The target, the IS66 family insertion sequence element accessory protein TnpB from Cytophagales (possibly a single domain of it): MFGLSQRQQFFLFSQAVDMRKGFDGLSGIVQQQMGRDVCSGDVYIFLGKRLDRMKLLVWESSGFVLYYKRLEAGTFKLPKVQDHSISLTYSELSLLLEGLEVEVKYRRKRYSKTFEKV

The starting binder, a nanobody of 118 residues: EVQLVESGGGLVQAGGSLRLSCAASGSTSIALFMRWYRQAPGKQRELVASILRNGNAIYVDSVKGRFTISRDNAENTLYLQMNSLKPEDTAVYYCWDLRNDGGLREYWGQGTQVTVSS

The site comprised a target loop from K77 to Q82, a strand from I86 to L88, the loop residue T89, and a helix carrying S91, E92 and L95. All structures here were modeled, and every effect on binding is an estimate untested by experiment. Residues are numbered sequentially along each chain, not by an antibody scheme.

The nanobody's CDR1 and CDR2 converged on the target's E92. Binder R35 formed a salt bridge with it and a hydrogen bond to the backbone of target S87, while binder S50 hydrogen-bonded to E92 and F33 and L52 packed against it. Nearby, binder I58 rested on target T89. In CDR3, W96 and L98 covered target I86, and L104 and E106 made backbone hydrogen bonds with target K80. Each step mutated the working design, meaning the best so far, and was compared with it.

The first step was F33L/N100L, after which the predicted affinity was much lower. In CDR1, F33 had packed against target L88, E92 and L95, whereas N100 in CDR3 only grazed target K77 and E103. The variant could not be placed on the target with confidence. Losing the aromatic ring or putting a hydrophobic residue near charged ones might have been responsible, and both mutations were dropped.

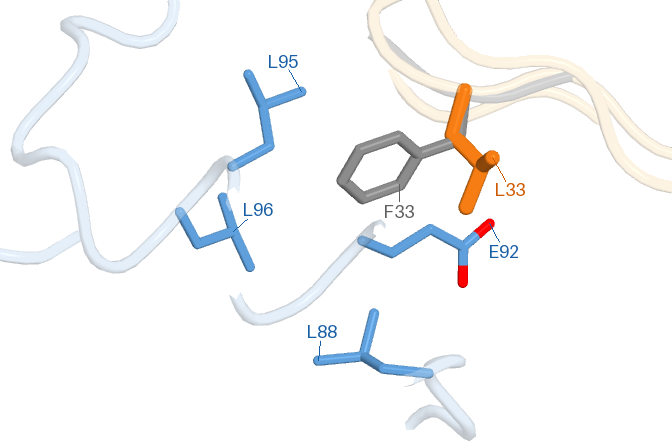
F33L laid onto the earlier pose near target L88, E92, L95 and L96, with the old side chain gray, the new one orange and target residues blue. Throughout, dashed lines are the polar contacts of just the one model drawn; the discussion ignores those that don't recur across predictions.

With F33Y/Y59G, the target was expected to be held far more weakly. Tyrosine added a hydroxyl to the ring at 33, and glycine removed a CDR2 side chain that had no steady contact with the target. No reliable pose emerged. A residue away from the interface can still support the fold, so either mutation was suspect, and neither was kept.

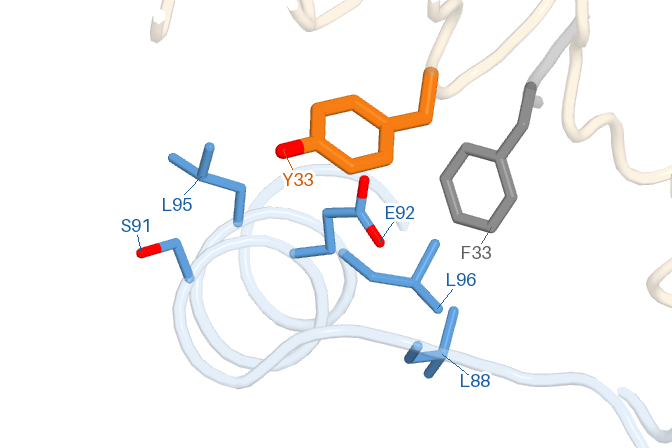
F33Y with target L88, S91, E92, L95 and L96.

Judged against the working design, F33Y alone greatly diminished predicted binding, again leaving no trustworthy pose. The hydroxyl was therefore enough to do the damage. A plausible reading is that the space beside target L88 and L95 offered it neither room nor a hydrogen-bonding partner. F33 stayed.

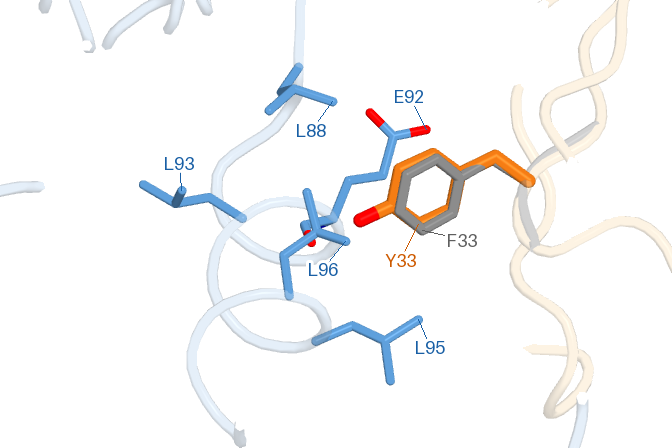
F33Y superimposed on the earlier pose, among target L88, E92, L93, L95 and L96.

G55S, in CDR2, looked like an upgrade in the computed complex. Neither glycine nor serine made steady contact with the target, so direct contacts did not explain the gain. The pose did shift, with binder L52 now also reaching target L95 and binder L104 reaching target L96. Serine allows fewer backbone conformations than glycine and may have changed how the loop sat. G55S entered the working design.

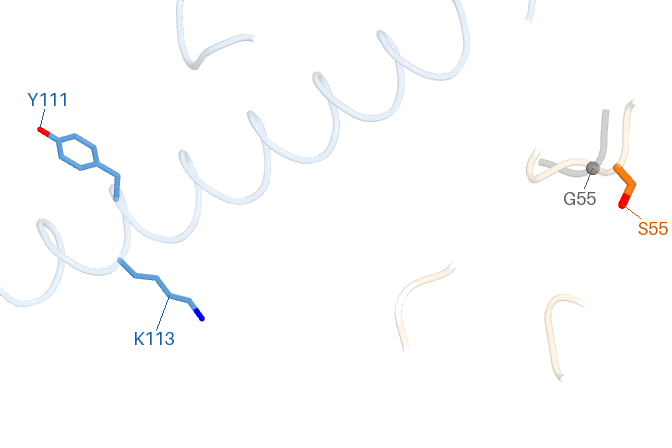
G55S with target Y111 and K113.

According to the model, R53S likely had little effect on binding. Arginine at this CDR2 position had only brushed target L95, and serine did the same. Binder F33 picked up a contact with target L96, without evident benefit. The long, charged side chain seemed to contribute little, but removing it offered no advantage, and R53 was retained.

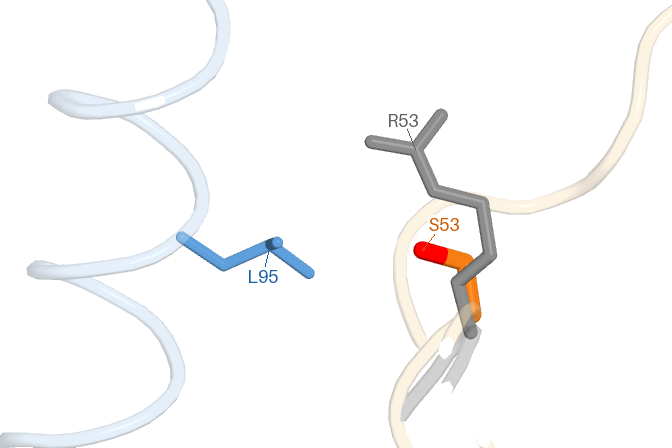
R53S beside target L95.

R35Y yielded a binder predicted to grip the target far less firmly. Arginine had linked the target's strand and helix, through the S87 backbone and the E92 carboxylate, and the tyrosine variant had no dependable pose. A neutral, rigid ring cannot form a salt bridge, which probably accounted for much of the loss. The working design kept R35.

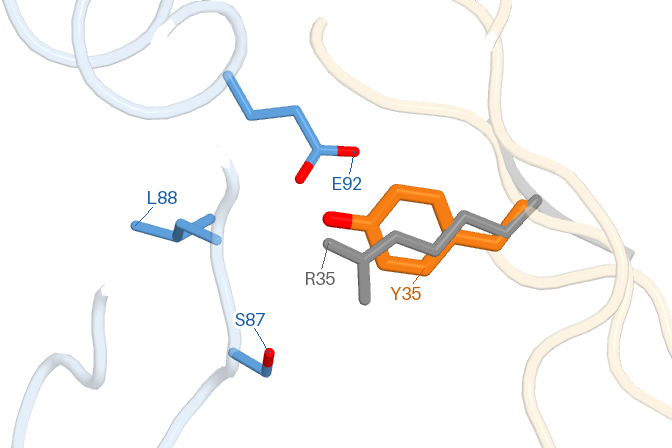
R35Y overlaid on the earlier pose, with target S87, L88 and E92.

After R35K/L104A/R105S, the computed affinity was much lower. Lysine preserved the charge at 35 but lacked the flat guanidinium group that lets arginine donate hydrogen bonds in several directions. Alanine removed most of the side chain that had packed on target K77, P79 and L96, and serine removed a positive charge near target K80. Any relief of that repulsion was not enough, and the complex could not be modeled confidently. The set was discarded without showing whether lysine alone could replace R35.

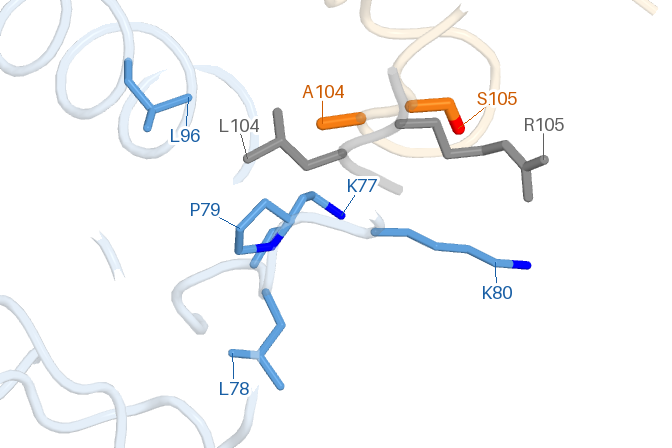
L104A and R105S placed on the earlier pose, near target K77, L78, P79, K80 and L96.

With F33S/L104K, the target was predicted to be held much more weakly. Both mutations replaced hydrophobic packing residues with polar ones. Serine was presumably too small to cover target L88 and L95, and lysine would have brought a positive charge toward target K77 and K80. With no convincing pose, these remained inferences, and the blame could not be divided. Neither mutation was carried forward.

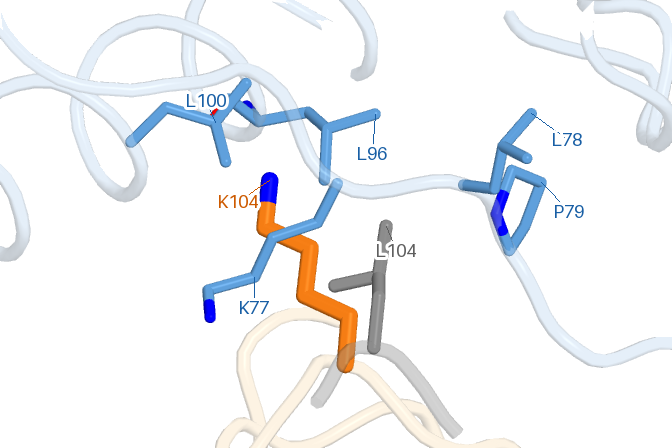
L104K laid onto the earlier pose, with target K77, L78, P79, L96 and L100.

Relative to the working design, F33I/L52T/G103S improved predicted binding. I33 packed only on target E92, giving up the ring's contacts with L88 and L95. T52 kept target E92 and L95 but lost S91. In CDR3, where glycine had made no steady contact, S103 packed on target K80 and hydrogen-bonded to it, and binder L32 gained a contact with target L96.

The smaller, beta-branched residues may have let the nanobody settle differently against the helix, or the new hydrogen bond may have mattered more. No mutation could be credited alone, but an aromatic ring at 33 was evidently dispensable in this setting. All three joined the working design.

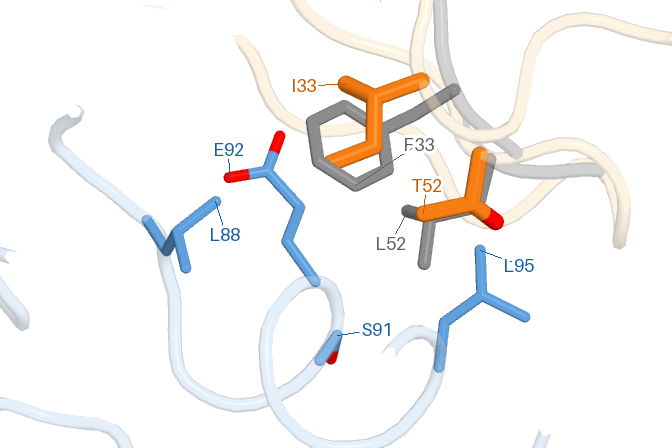
F33I and L52T against target L88, S91, E92 and L95.

I33F/N100S looked like a severe downgrade in the model. It restored the ring where I33 had packed on target E92 and shortened binder N100, which by now packed on target K77. No credible pose remained to show which contact had suffered, and the pair was set aside.

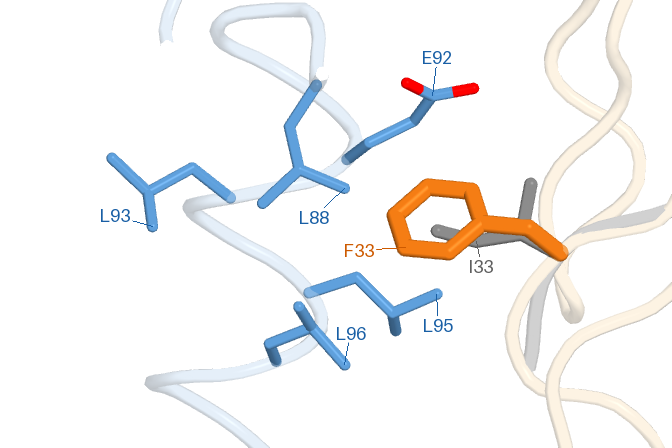
I33F superimposed on the earlier pose, with target L88, E92, L93, L95 and L96.

By the model's account, N100S alone likely diminished binding sharply. It too left the placement uncertain, so the preceding loss could not be pinned on phenylalanine. With the rest of CDR3 as it stood, the shorter serine may have been unable to replace asparagine's packing against target K77. N100 stayed.

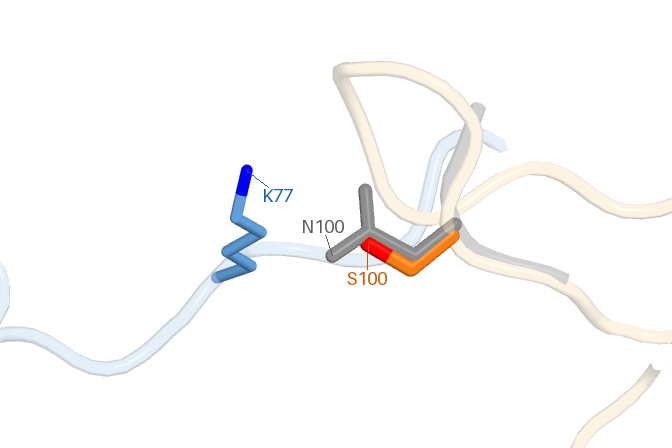
N100S overlaid on the earlier pose beside target K77.

I58Y gave a binder expected to grip the target more firmly. This CDR2 residue packed on target T89 both before and after, so the gain involved no new partner. The broad tyrosine ring may simply have covered the threonine better, with a hydroxyl suited to partly polar surroundings. Y58 was adopted.

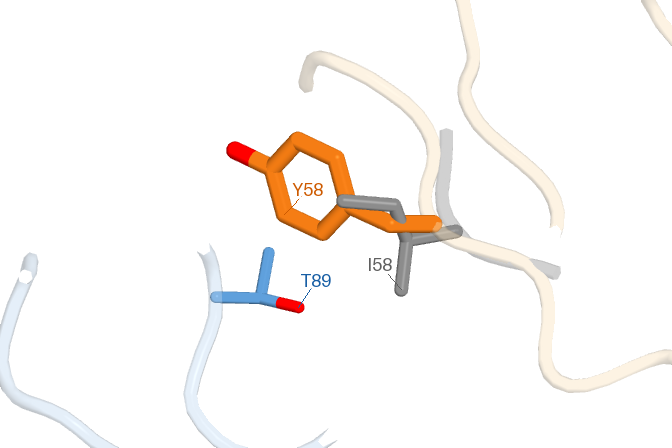
I58Y next to target T89.

After L104W, the predicted affinity was much lower. Like leucine, tryptophan packed on target K77 and P79 and kept the backbone hydrogen bond with K80. Elsewhere, binder L32 gained contact with target L95, while binder N100 lost its packing on K77. The bulky indole may have disturbed that neighbor without reaching new surface itself, although these modest changes hardly explained so large a drop. The working design kept L104.

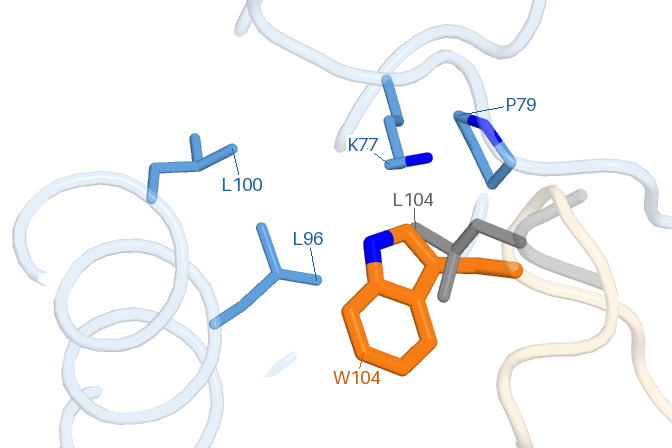
L104W with target K77, P79, L96 and L100.

With T52M, the target was expected to be held about equally tightly. Methionine kept threonine's contacts with target E92 and L95 and also reached S91. The position apparently accepted either a short polar side chain or a long hydrophobic one, and the extra reach earned nothing. T52 remained.

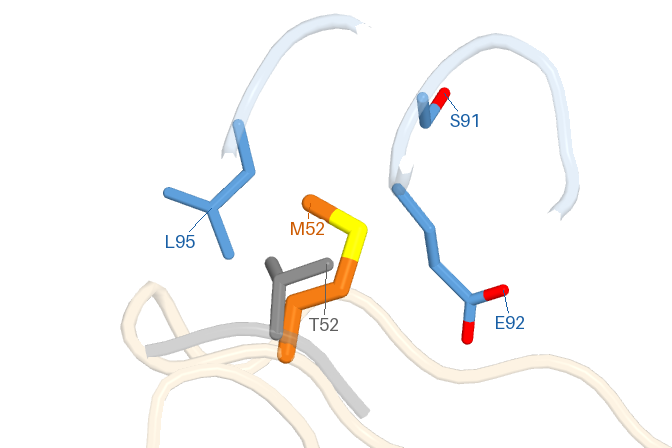
T52M beside target S91, E92 and L95.

Judged against the working design, I33L/N54L/L104P greatly reduced predicted binding and gave no reliable pose. I33L moved the branch point of a side chain packed on target E92, and N54L made hydrophobic a CDR2 residue that scarcely reached target L95. Proline has no backbone NH and restricts the chain, so at 104 it could have disrupted the backbone pairing with target K80. That was a reasonable suspect, though not an isolated one. All three were dropped.

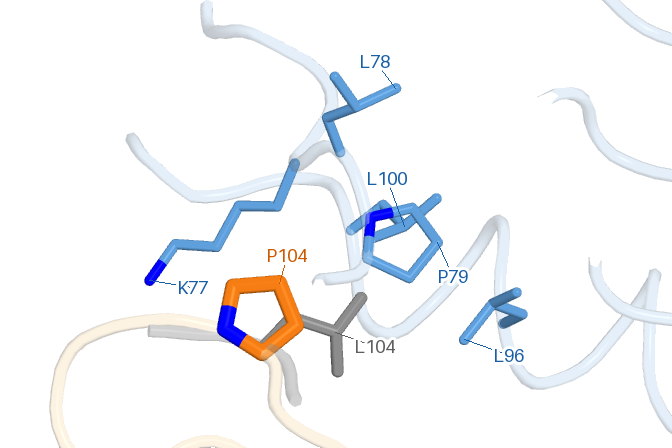
L104P placed on the earlier pose, near target K77, L78, P79, L96 and L100.

N100S/L104W looked like an upgrade in the computed complex. Binder S100 now hydrogen-bonded to target K77, where asparagine had only packed. W104 gave up target P79, kept K77, and reached the target leucines L12, L96 and L100. Its backbone bonded to target L78 as well as K80, and binder L98 gained contact with target L96.

Each mutation alone had caused a large predicted loss, so the benefit belonged to the pair. The smaller residue at 100 probably let CDR3 settle with the indole against the leucines, which in turn may have positioned the serine for its hydrogen bond. Both were kept.

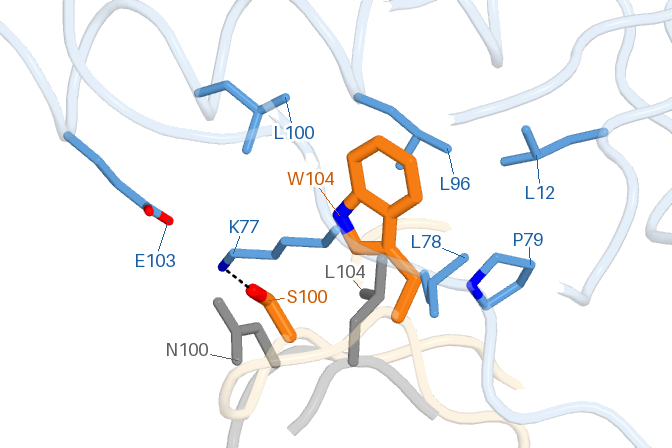
L104W and N100S with target L12, K77, L78, P79, L96, L100 and E103.

The best design overall carried F33I/L52T/G55S/I58Y/N100S/G103S/L104W. It had a confidently modeled interface and was predicted to bind far better than the starting nanobody.

Its sequence was: EVQLVESGGGLVQAGGSLRLSCAASGSTSIALIMRWYRQAPGKQRELVASITRNSNAYYVDSVKGRFTISRDNAENTLYLQMNSLKPEDTAVYYCWDLRSDGSWREYWGQGTQVTVSS

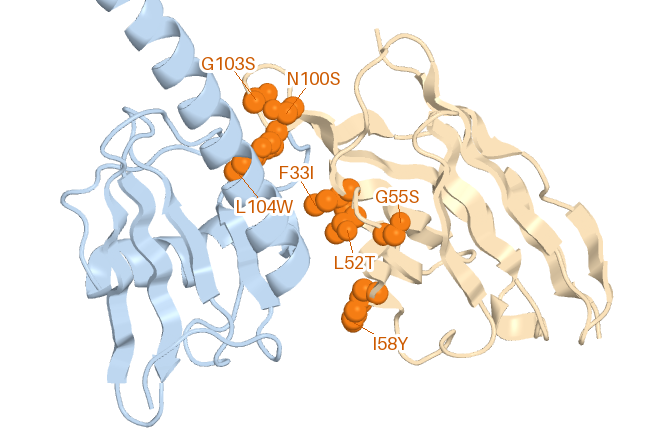
The whole final complex, with the target pale blue, the binder pale orange and the side chains that differ from the start as orange spheres.

Taken together, the predictions favored a polar anchor on target E92, supplied by binder R35 and S50, with hydrophobic packing around it. Beside the target helix, they favored isoleucine at binder position 33, introduced with T52 and S103, while methionine served about as well at 52. Tyrosine at 58 suited target T89, and serine at 55 helped without steady contact. Binder L32, W96 and L98, never varied, covered target L96 and I86.

Along the target's K77 to Q82 loop, the favored CDR3 made backbone hydrogen bonds from positions 104 and 106, and combined tryptophan at 104, against the target leucines, with serine at 100, bonded to target K77. The predictions argued against making either of those two mutations alone, and against tyrosine at 33 or 35. Lysine at 35, leucine or serine at 33, and alanine, lysine or proline at 104 also warranted caution, though they appeared only in combinations that fared poorly.